Interviewer: The target is an acetyltransferase from Streptomycetaceae, with this sequence: MSAVTTPGTGLRPARPADLDAITDLHTEARAAYYRAGGCSDTELTSPEAWSRRRAAWQRAVRGDTRRVICAVRGGELTGVVAMGLPVDADVDAATVGQLHQIHVRPDCWGQGVGGTLHAAYVRFLREASLHTGVLEAWERNTRAHAFYTHHGWHPDGHRRPGPADADYVRLRLDVSL

The starting minibinder has this sequence: MPKYVSLKTFKKFLKILMGDEELREPLKELIKELKEKGYFDEIPRELFDKFVEVYHEYAKKLFPDN

Predicted structure:
């Protein structure tokens, strides 16, 4: 398998060898958007939190109930997307698929990586004959909300408590099959 | 809301679910029930929901809070 070079971003399934890089990228992205939203929760960046995130990514990469796709440019991980079955009981798993994680390395923002990863998620929905996407986004992650609005996501009215007295907001996407 | 799930939709869902080895043993009795009843066009929503409940218990282990 050949690496895709600039200007293109290549997509490939995540592998166990990617776990440290995925975990580092996830940690960096979370720190960036929580900090921008006024959160200073040091637990989010602790070695213990990193280890828990890595273990979760390892389980996701091992099984098929999550699909994990890496975006790569010049041999380097630039982004990751995880998708699969929904986790909330009030979301209909017969018709809805979840966008579990989508992260782009901050120094690679603005280069179309997020859009490429999002397109892979929409393809997953179509392949699985799922008419609706669902995701949760921290209410103060304004960069992510701008990205999701651009791609057609809308709030469904469901909220749950998140950091810094701000909520996670649930969003829905309608997909033409 | 729908009282049934089409068998086509259910089979796609089940294929994803059974692709995870850790779910095969917890689903064993539900698979046995499914085969014994012999649905052909759609399955009762209640049976679909039992498969989803097994998945949700597994999903809690997969993505813990934090």
């Amino acid at each position: 398998m050949s690496a895709v070079t600039t200007p293109g971003t290549g997509l490939r399934p995540a592998r166990p060898a990617d776990l440290d890089a995925i975990t580092d990228l996830h940690t960096e992205a979370r720190a960036a958007y929580y900090r921008a939203g006024g959160c200073s929760d040091t637990e989010l960046t602790s070695p213990e939190a990193w280890s828990r995130r890595r273990a979760a990514w390892q389980r996701a990469v091992r099984g098929d109930t999550r699909r994990v796709i890496c975006a790569v440019r010049g041999g380097e991980l630039t982004g990751v997307v995880a998708m699969g079955l929904p986790v909330d009981a009030d979301v209909d798993a017969a018709t809805v698929g979840q966008l579990h994680q989508i992260h782009v390395r901050p120094d690679c923002w603005g280069q179309g990586v997020g859009g490429t990863l999002h397109a892979a998620y929409v393809r997953f929905l179509r392949e699985a004959s799922l008419h609706t996407g669902v995701l949760e986004a921290w209410e103060r992650n304004t960069r992510a909300h701008a990205f999701y609005t651009h791609h057609g996501w809308h709030p469904d009215g469901h909220r749950r408590p998140g950091p810094a007295d701000a909520d996670y907001v649930r969003l829905r996407l309608d997909v033409s099959l | 809301m729908p009282k049934y799930v089409s068998l086509k939709t259910f089979k796609k869902f089940l294929k994803i679910l059974m692709g995870d080895e850790e779910l095969r043993e917890p689903l064993k009795e539900l698979i046995k029930e499914l085969k014994e009843k012999g649905y052909f066009d759609e399955i009762p929503r209640e049976l679909f929901d039992k498969f989803v409940e097994v998945y949700h218990e597994y999903a809690k282990k997969l993505f813990p809070d934090n």

All structures and binding effects here are computed predictions, with no experimental measurement behind them.

What happens with binder His56 to Leu?

Designer: It is predicted to bind much better, and Leu56 is carried forward. In helix 3, the histidine touches target Val87 and Ala89 and hydrogen bonds to the Val87 backbone. Leucine gives up that bond but keeps both neighbours, while binder Tyr55 gains a bond to the backbone of target Pro86. This small nonpolar patch seems to prefer a hydrocarbon side chain.

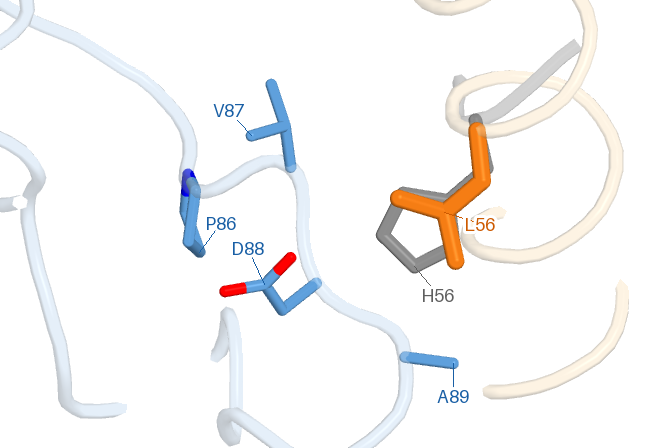
Binder His56 to Leu beside target Val87 and Ala89, with the old side chain gray, the new one orange and target residues blue. Here and below, any dashes link polar atoms that lie close in one sampled model; a bond that most other predictions lack is treated as absent in the text.

Interviewer: What about binder Phe13 to Val together with Arg45 to Val?

Designer: That pair is predicted to be very harmful. Phe13 in helix 1 rests against target Leu85, and Arg45 in helix 3 forms a salt bridge with target Asp92. With both valines, the binder has no reliable placement. Lost bulk, lost charge or both could be responsible.

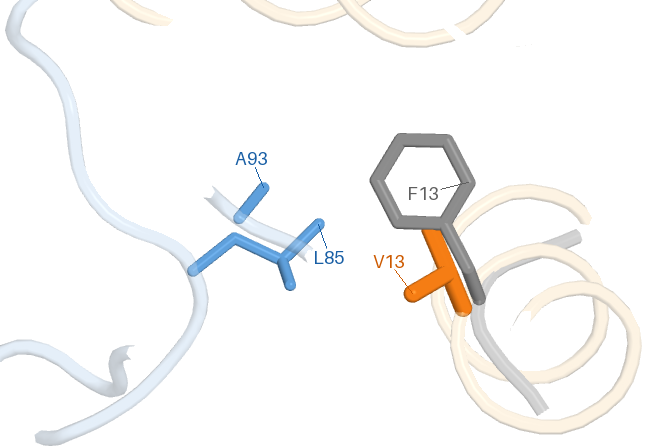
Binder Phe13 to Val, with target Leu85 and Ala93.

Interviewer: And Asn66 to Phe, at the binder's C-terminus?

Designer: This variant is predicted to bind better and becomes the best design so far. The asparagine offers only a backbone hydrogen bond to target Arg30. Phenylalanine settles among target Ala56, Trp57, Ala60, Arg66, Ala82, His100 and Gln101. The ring probably anchors the tail by filling a partly hydrophobic pocket.

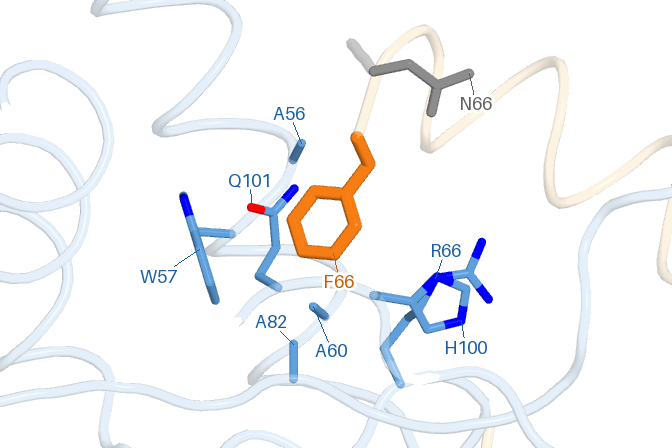
Binder Asn66 to Phe near target Trp57, His100 and Gln101, with the old binder laid onto the new pose.

Interviewer: How does binder Tyr55 to Phe fare?

Designer: It is less likely to bind, by the model. This helix 3 tyrosine lies against target Thr65 and Leu85, hydrogen bonding to target Arg66 and the Leu85 backbone. Phenylalanine touches target Leu85 and Val87 but makes neither bond, and the binder shifts. The hydroxyl appears to help set the binder's position.

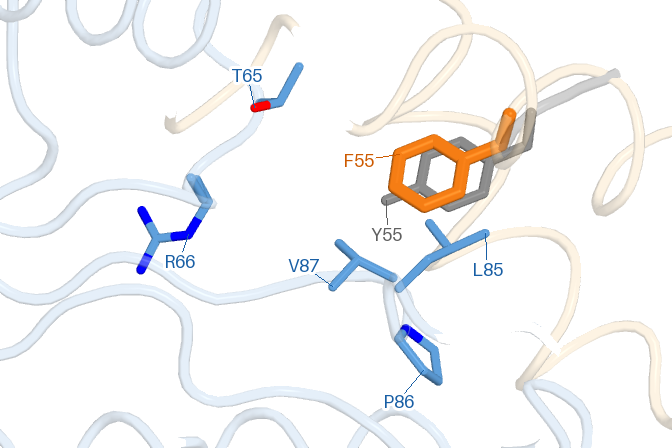
Binder Tyr55 to Phe, with target Thr65, Arg66, Leu85 and Val87.

Interviewer: What does binder Ala59 to Leu do?

Designer: The prediction is much worse binding. Alanine, in helix 3, only grazes target Arg66 and Val87. Leucine makes fuller contact with Val87, but binder Asp20, in the loop after helix 1, loses its hold on target Gly63, Asp64 and Thr65. Extra bulk here may lever that loop away.

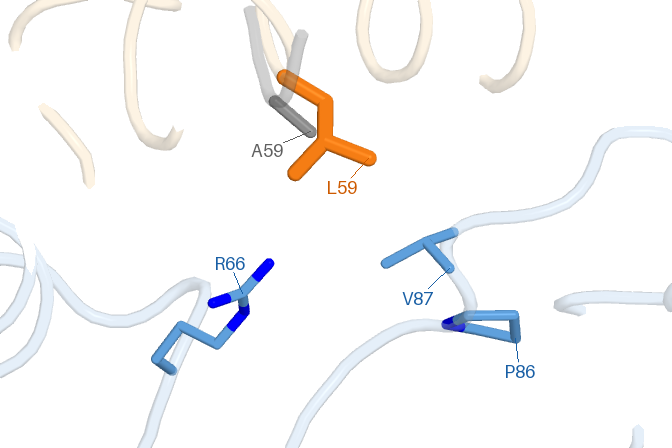
Binder Ala59 to Leu, with target Arg66, Pro86 and Val87.

Interviewer: Suppose binder Leu23 to Met is combined with Tyr55 to Phe?

Designer: Together they are predicted to be very harmful. Leu23 in helix 2 brushes target Thr65, whereas methionine finds no lasting contact. Phe55 stays against target Thr65 and Leu85 without the tyrosine's hydrogen bonds, and binder Asp20 again lets go. Since Phe55 alone costs less, the methionine probably adds to the damage.

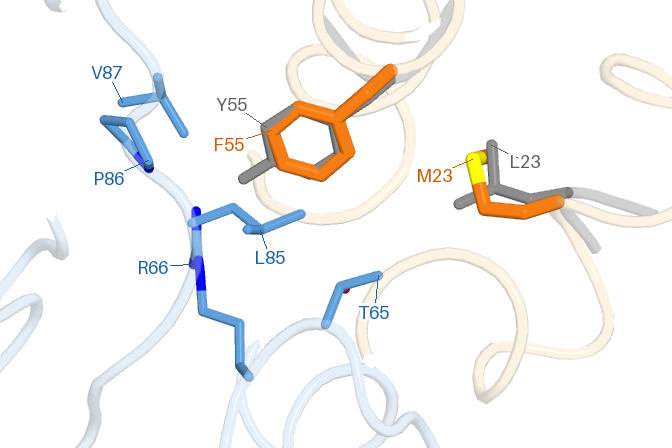
Binder Tyr55 to Phe and Leu23 to Met, with target Thr65, Arg66 and Leu85.

Interviewer: What comes of binder Leu56 to Phe?

Designer: It is predicted to bind much worse. The ring keeps leucine's contacts with target Val87 and Ala89 and adds Asp88, so the contacts alone don't explain the drop. A rigid ring may simply fit this loop less well.

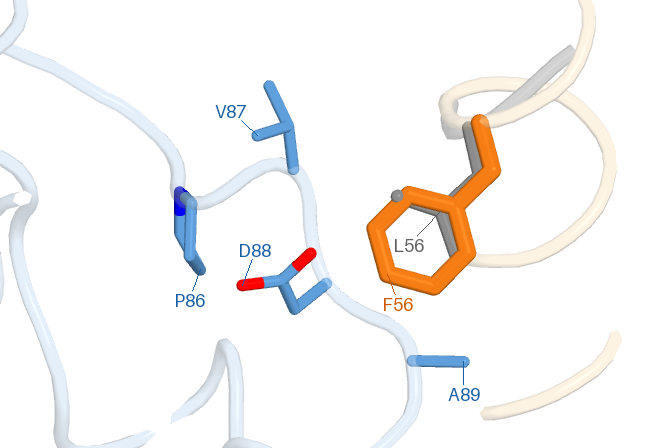
Binder Leu56 to Phe, with target Val87, Asp88 and Ala89.

Interviewer: And Leu56 to Arg, at the same position?

Designer: By the model, that variant is less likely to bind. Arginine still touches target Val87 and Ala89 and restores the bond histidine makes to the Val87 backbone. Leucine outperforms histidine, phenylalanine and arginine, which suggests that a compact aliphatic shape matters more here than a hydrogen bond.

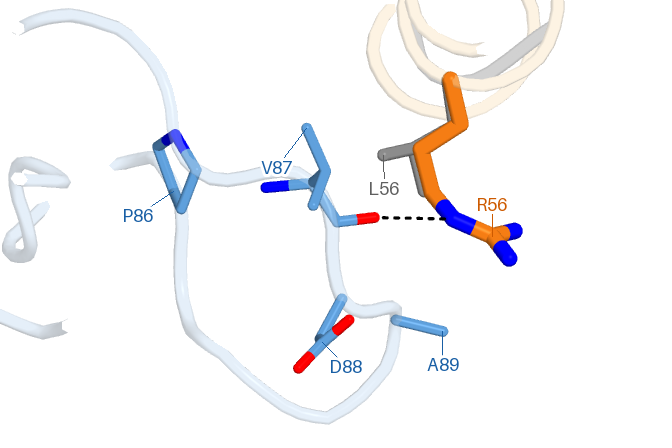
Binder Leu56 to Arg, with target Val87, Asp88 and Ala89.

Interviewer: How about binder Ile16 to Ala with Tyr58 to Arg?

Designer: Much worse binding is predicted. Ile16 in helix 1 sits against target Thr65 and Leu85, while Tyr58 in helix 3 only skims Thr65. The variant yields no trustworthy bound arrangement. Alanine plausibly removes needed hydrophobic surface, but its effect can't be separated from the arginine's.

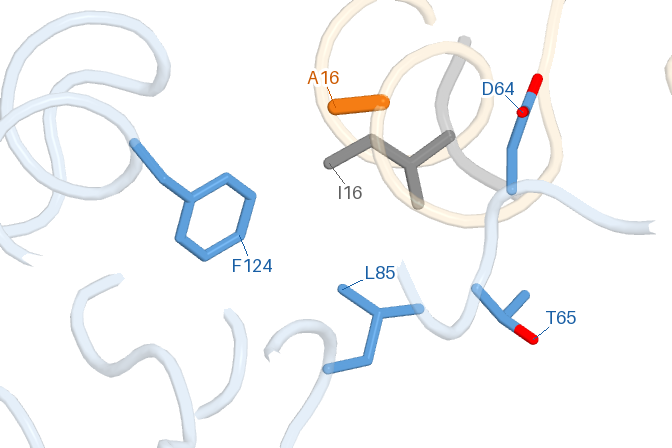
Binder Ile16 to Ala near target Thr65 and Leu85, with the variant laid onto the earlier design's pose.

Interviewer: What if binder Glu22 to Ala accompanies Tyr55 to Phe?

Designer: The model makes this variant far less likely to bind. It removes the helix 2 glutamate that pairs with target Arg62, along with the tyrosine hydroxyl, and where it sits becomes uncertain. The drop exceeds that for Phe55 alone, so the salt bridge may matter, at least once the hydroxyl is gone.

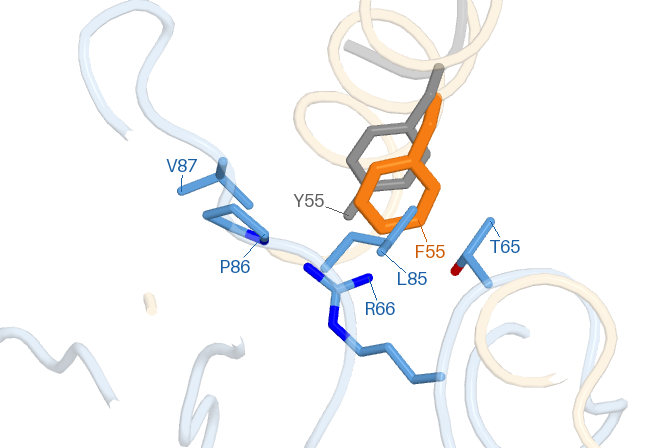
Binder Tyr55 to Phe, with target Thr65, Arg66 and Leu85.

Interviewer: What is the effect of binder Lys12 to Met?

Designer: The substitution is predicted to be very harmful. Lysine, in helix 1, hydrogen bonds to target Ser129. Methionine instead leans on target Phe124 and Ala128, and binder Asp20 loses target Gly63, Asp64 and Thr65. The new nonpolar contact may draw the binder out of position.

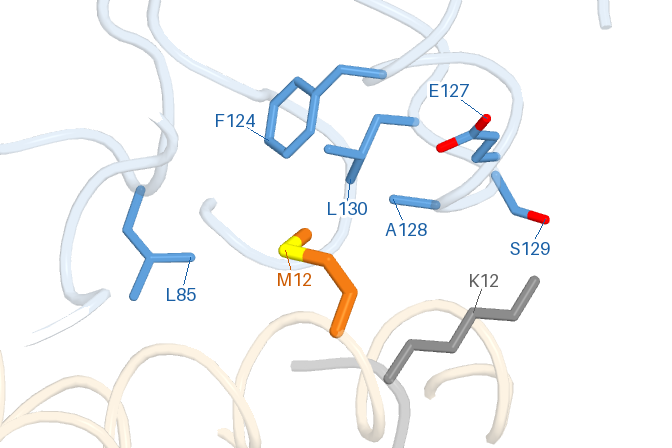
Binder Lys12 to Met, with target Phe124, Ala128 and Ser129.

Interviewer: And binder Arg45 to Tyr?

Designer: It is predicted to bind worse. The salt bridge to target Asp92 becomes a hydrogen bond, and binder Phe66 loses touch with target Arg66 and Ala82. A positive charge seems a better partner for this aspartate than a neutral hydroxyl.

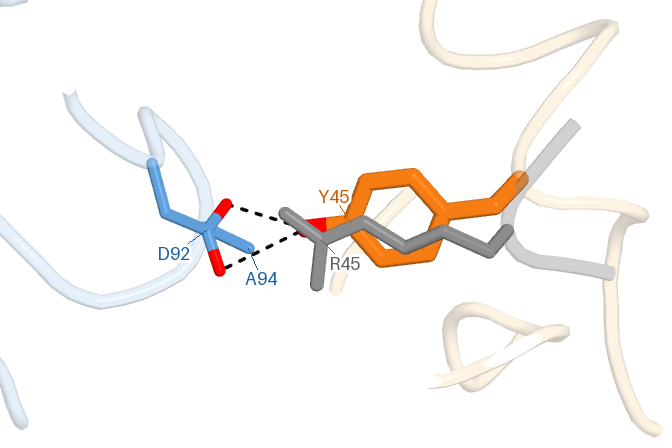
Binder Arg45 to Tyr, with target Asp92 and Ala94.

Interviewer: What does Phe63 to Ile do in the binder's tail?

Designer: That is predicted to be harmful. Phenylalanine covers target Arg59, Ala60 and Arg66, whereas isoleucine moves to target Val87. Binder Phe66 also loses target Arg66 and Ala82, so the ring at 63 may help seat the terminal ring.

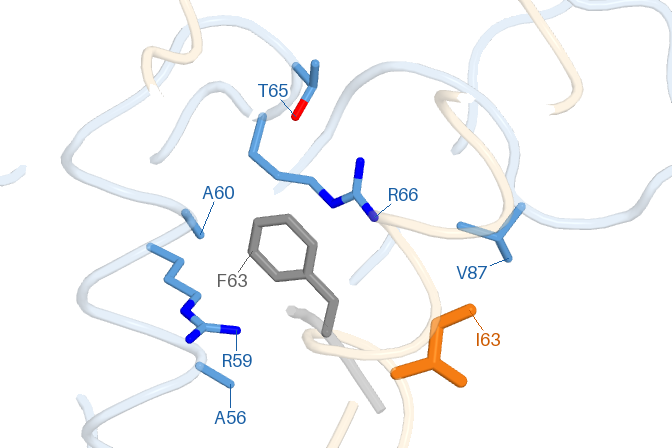
Binder Phe63 to Ile, with target Arg59, Ala60, Arg66 and Val87.

Interviewer: How does binder Leu23 to Thr turn out?

Designer: It is far less likely to bind, by the model. Leucine has only a glancing contact with target Thr65, yet with threonine the binder cannot be placed with confidence. Target contacts don't explain this. Considering the methionine variant too, leucine may support the packing of the binder's own helices.

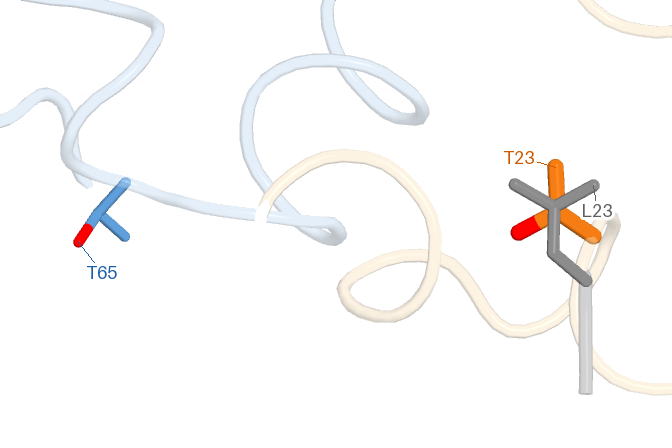
Binder Leu23 to Thr, with target Thr65.

Interviewer: What about binder Lys12 to Trp plus Phe66 to Ile?

Designer: The pair is predicted to bind worse. Tryptophan trades the bond to target Ser129 for contact with Ala128. Isoleucine leaves the pocket for target Glu136 and Tyr168, its backbone bonding to target Arg30 and Tyr34. Binder Asp20 also loses its bonds to target Asp64 and Thr65. Either substitution could account for the decline.

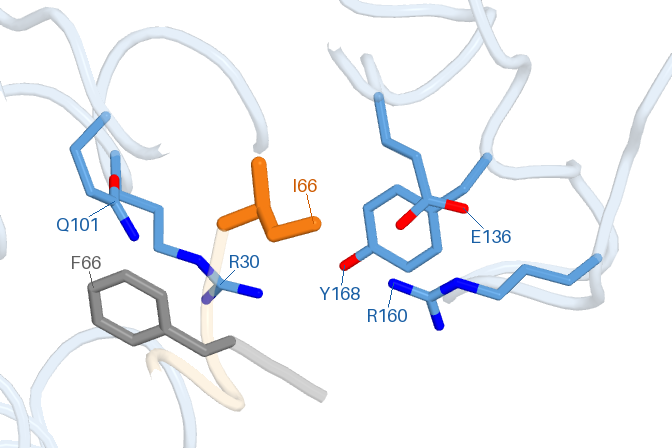
Binder Phe66 to Ile near target Arg30, Glu136 and Tyr168, with the old binder laid onto the new pose.

Interviewer: And binder Met1 to Phe with Leu62 to Asn?

Designer: This combination is predicted to be helpful, and both substitutions are kept. At the N-terminus, phenylalanine retains methionine's contact with target Asp92 and adds Val91. Asn62 in helix 3 touches target Arg59 and bonds to it through its own backbone, as leucine does. Binder Phe66 also gains a hydrogen bond from its backbone to target Gln101. The added nonpolar contact may help, but neither substitution is tested alone.

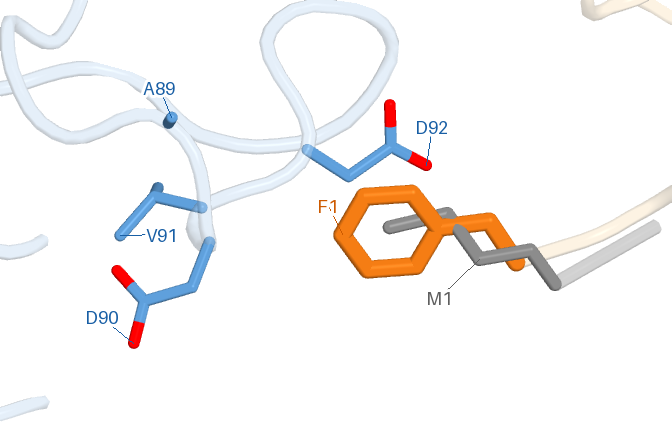
Binder Met1 to Phe, with target Val91 and Asp92.

Interviewer: Which design is best overall?

Designer: The one combining His56 to Leu, Asn66 to Phe, Met1 to Phe and Leu62 to Asn. It is predicted to bind much better than the start, with a confidently modelled interface. Its sequence is: FPKYVSLKTFKKFLKILMGDEELREPLKELIKELKEKGYFDEIPRELFDKFVEVYLEYAKKNFPDF

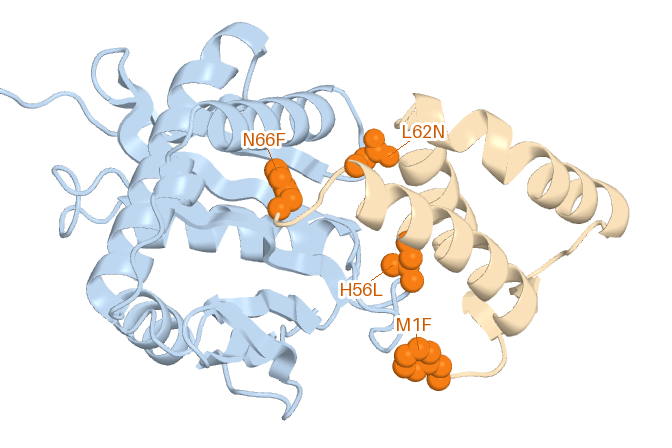
The whole final complex, with the target pale blue, the binder pale orange and side chains that differ from the start as orange spheres.

Interviewer: So what does this target want from a binder?

Designer: The predictions favor nonpolar side chains of a suitable shape: leucine at binder position 56 against target Val87 and Ala89, and phenylalanine at 66 in the pocket around target Trp57 and His100, with binder Phe63 alongside. They also favor keeping binder Phe13 and Ile16 over target Leu85, and adopting Phe1 with Asn62, though that evidence comes from paired substitutions.

Among polar contacts, they favor binder Tyr55 bonding to target Arg66 and the Leu85 backbone, binder Arg45 opposite target Asp92, and binder Asp20 on the target loop from Gly63 to Thr65. Asp20 is never substituted, but several poorer variants lose its contacts.

They disfavor removing the hydroxyl at binder position 55, putting a ring or positive charge at 56, enlarging Ala59 to leucine, making Lys12 hydrophobic, and replacing Leu23 even though it hardly meets the target. In these predictions, a new local contact is often a poor trade when it disturbs contacts elsewhere.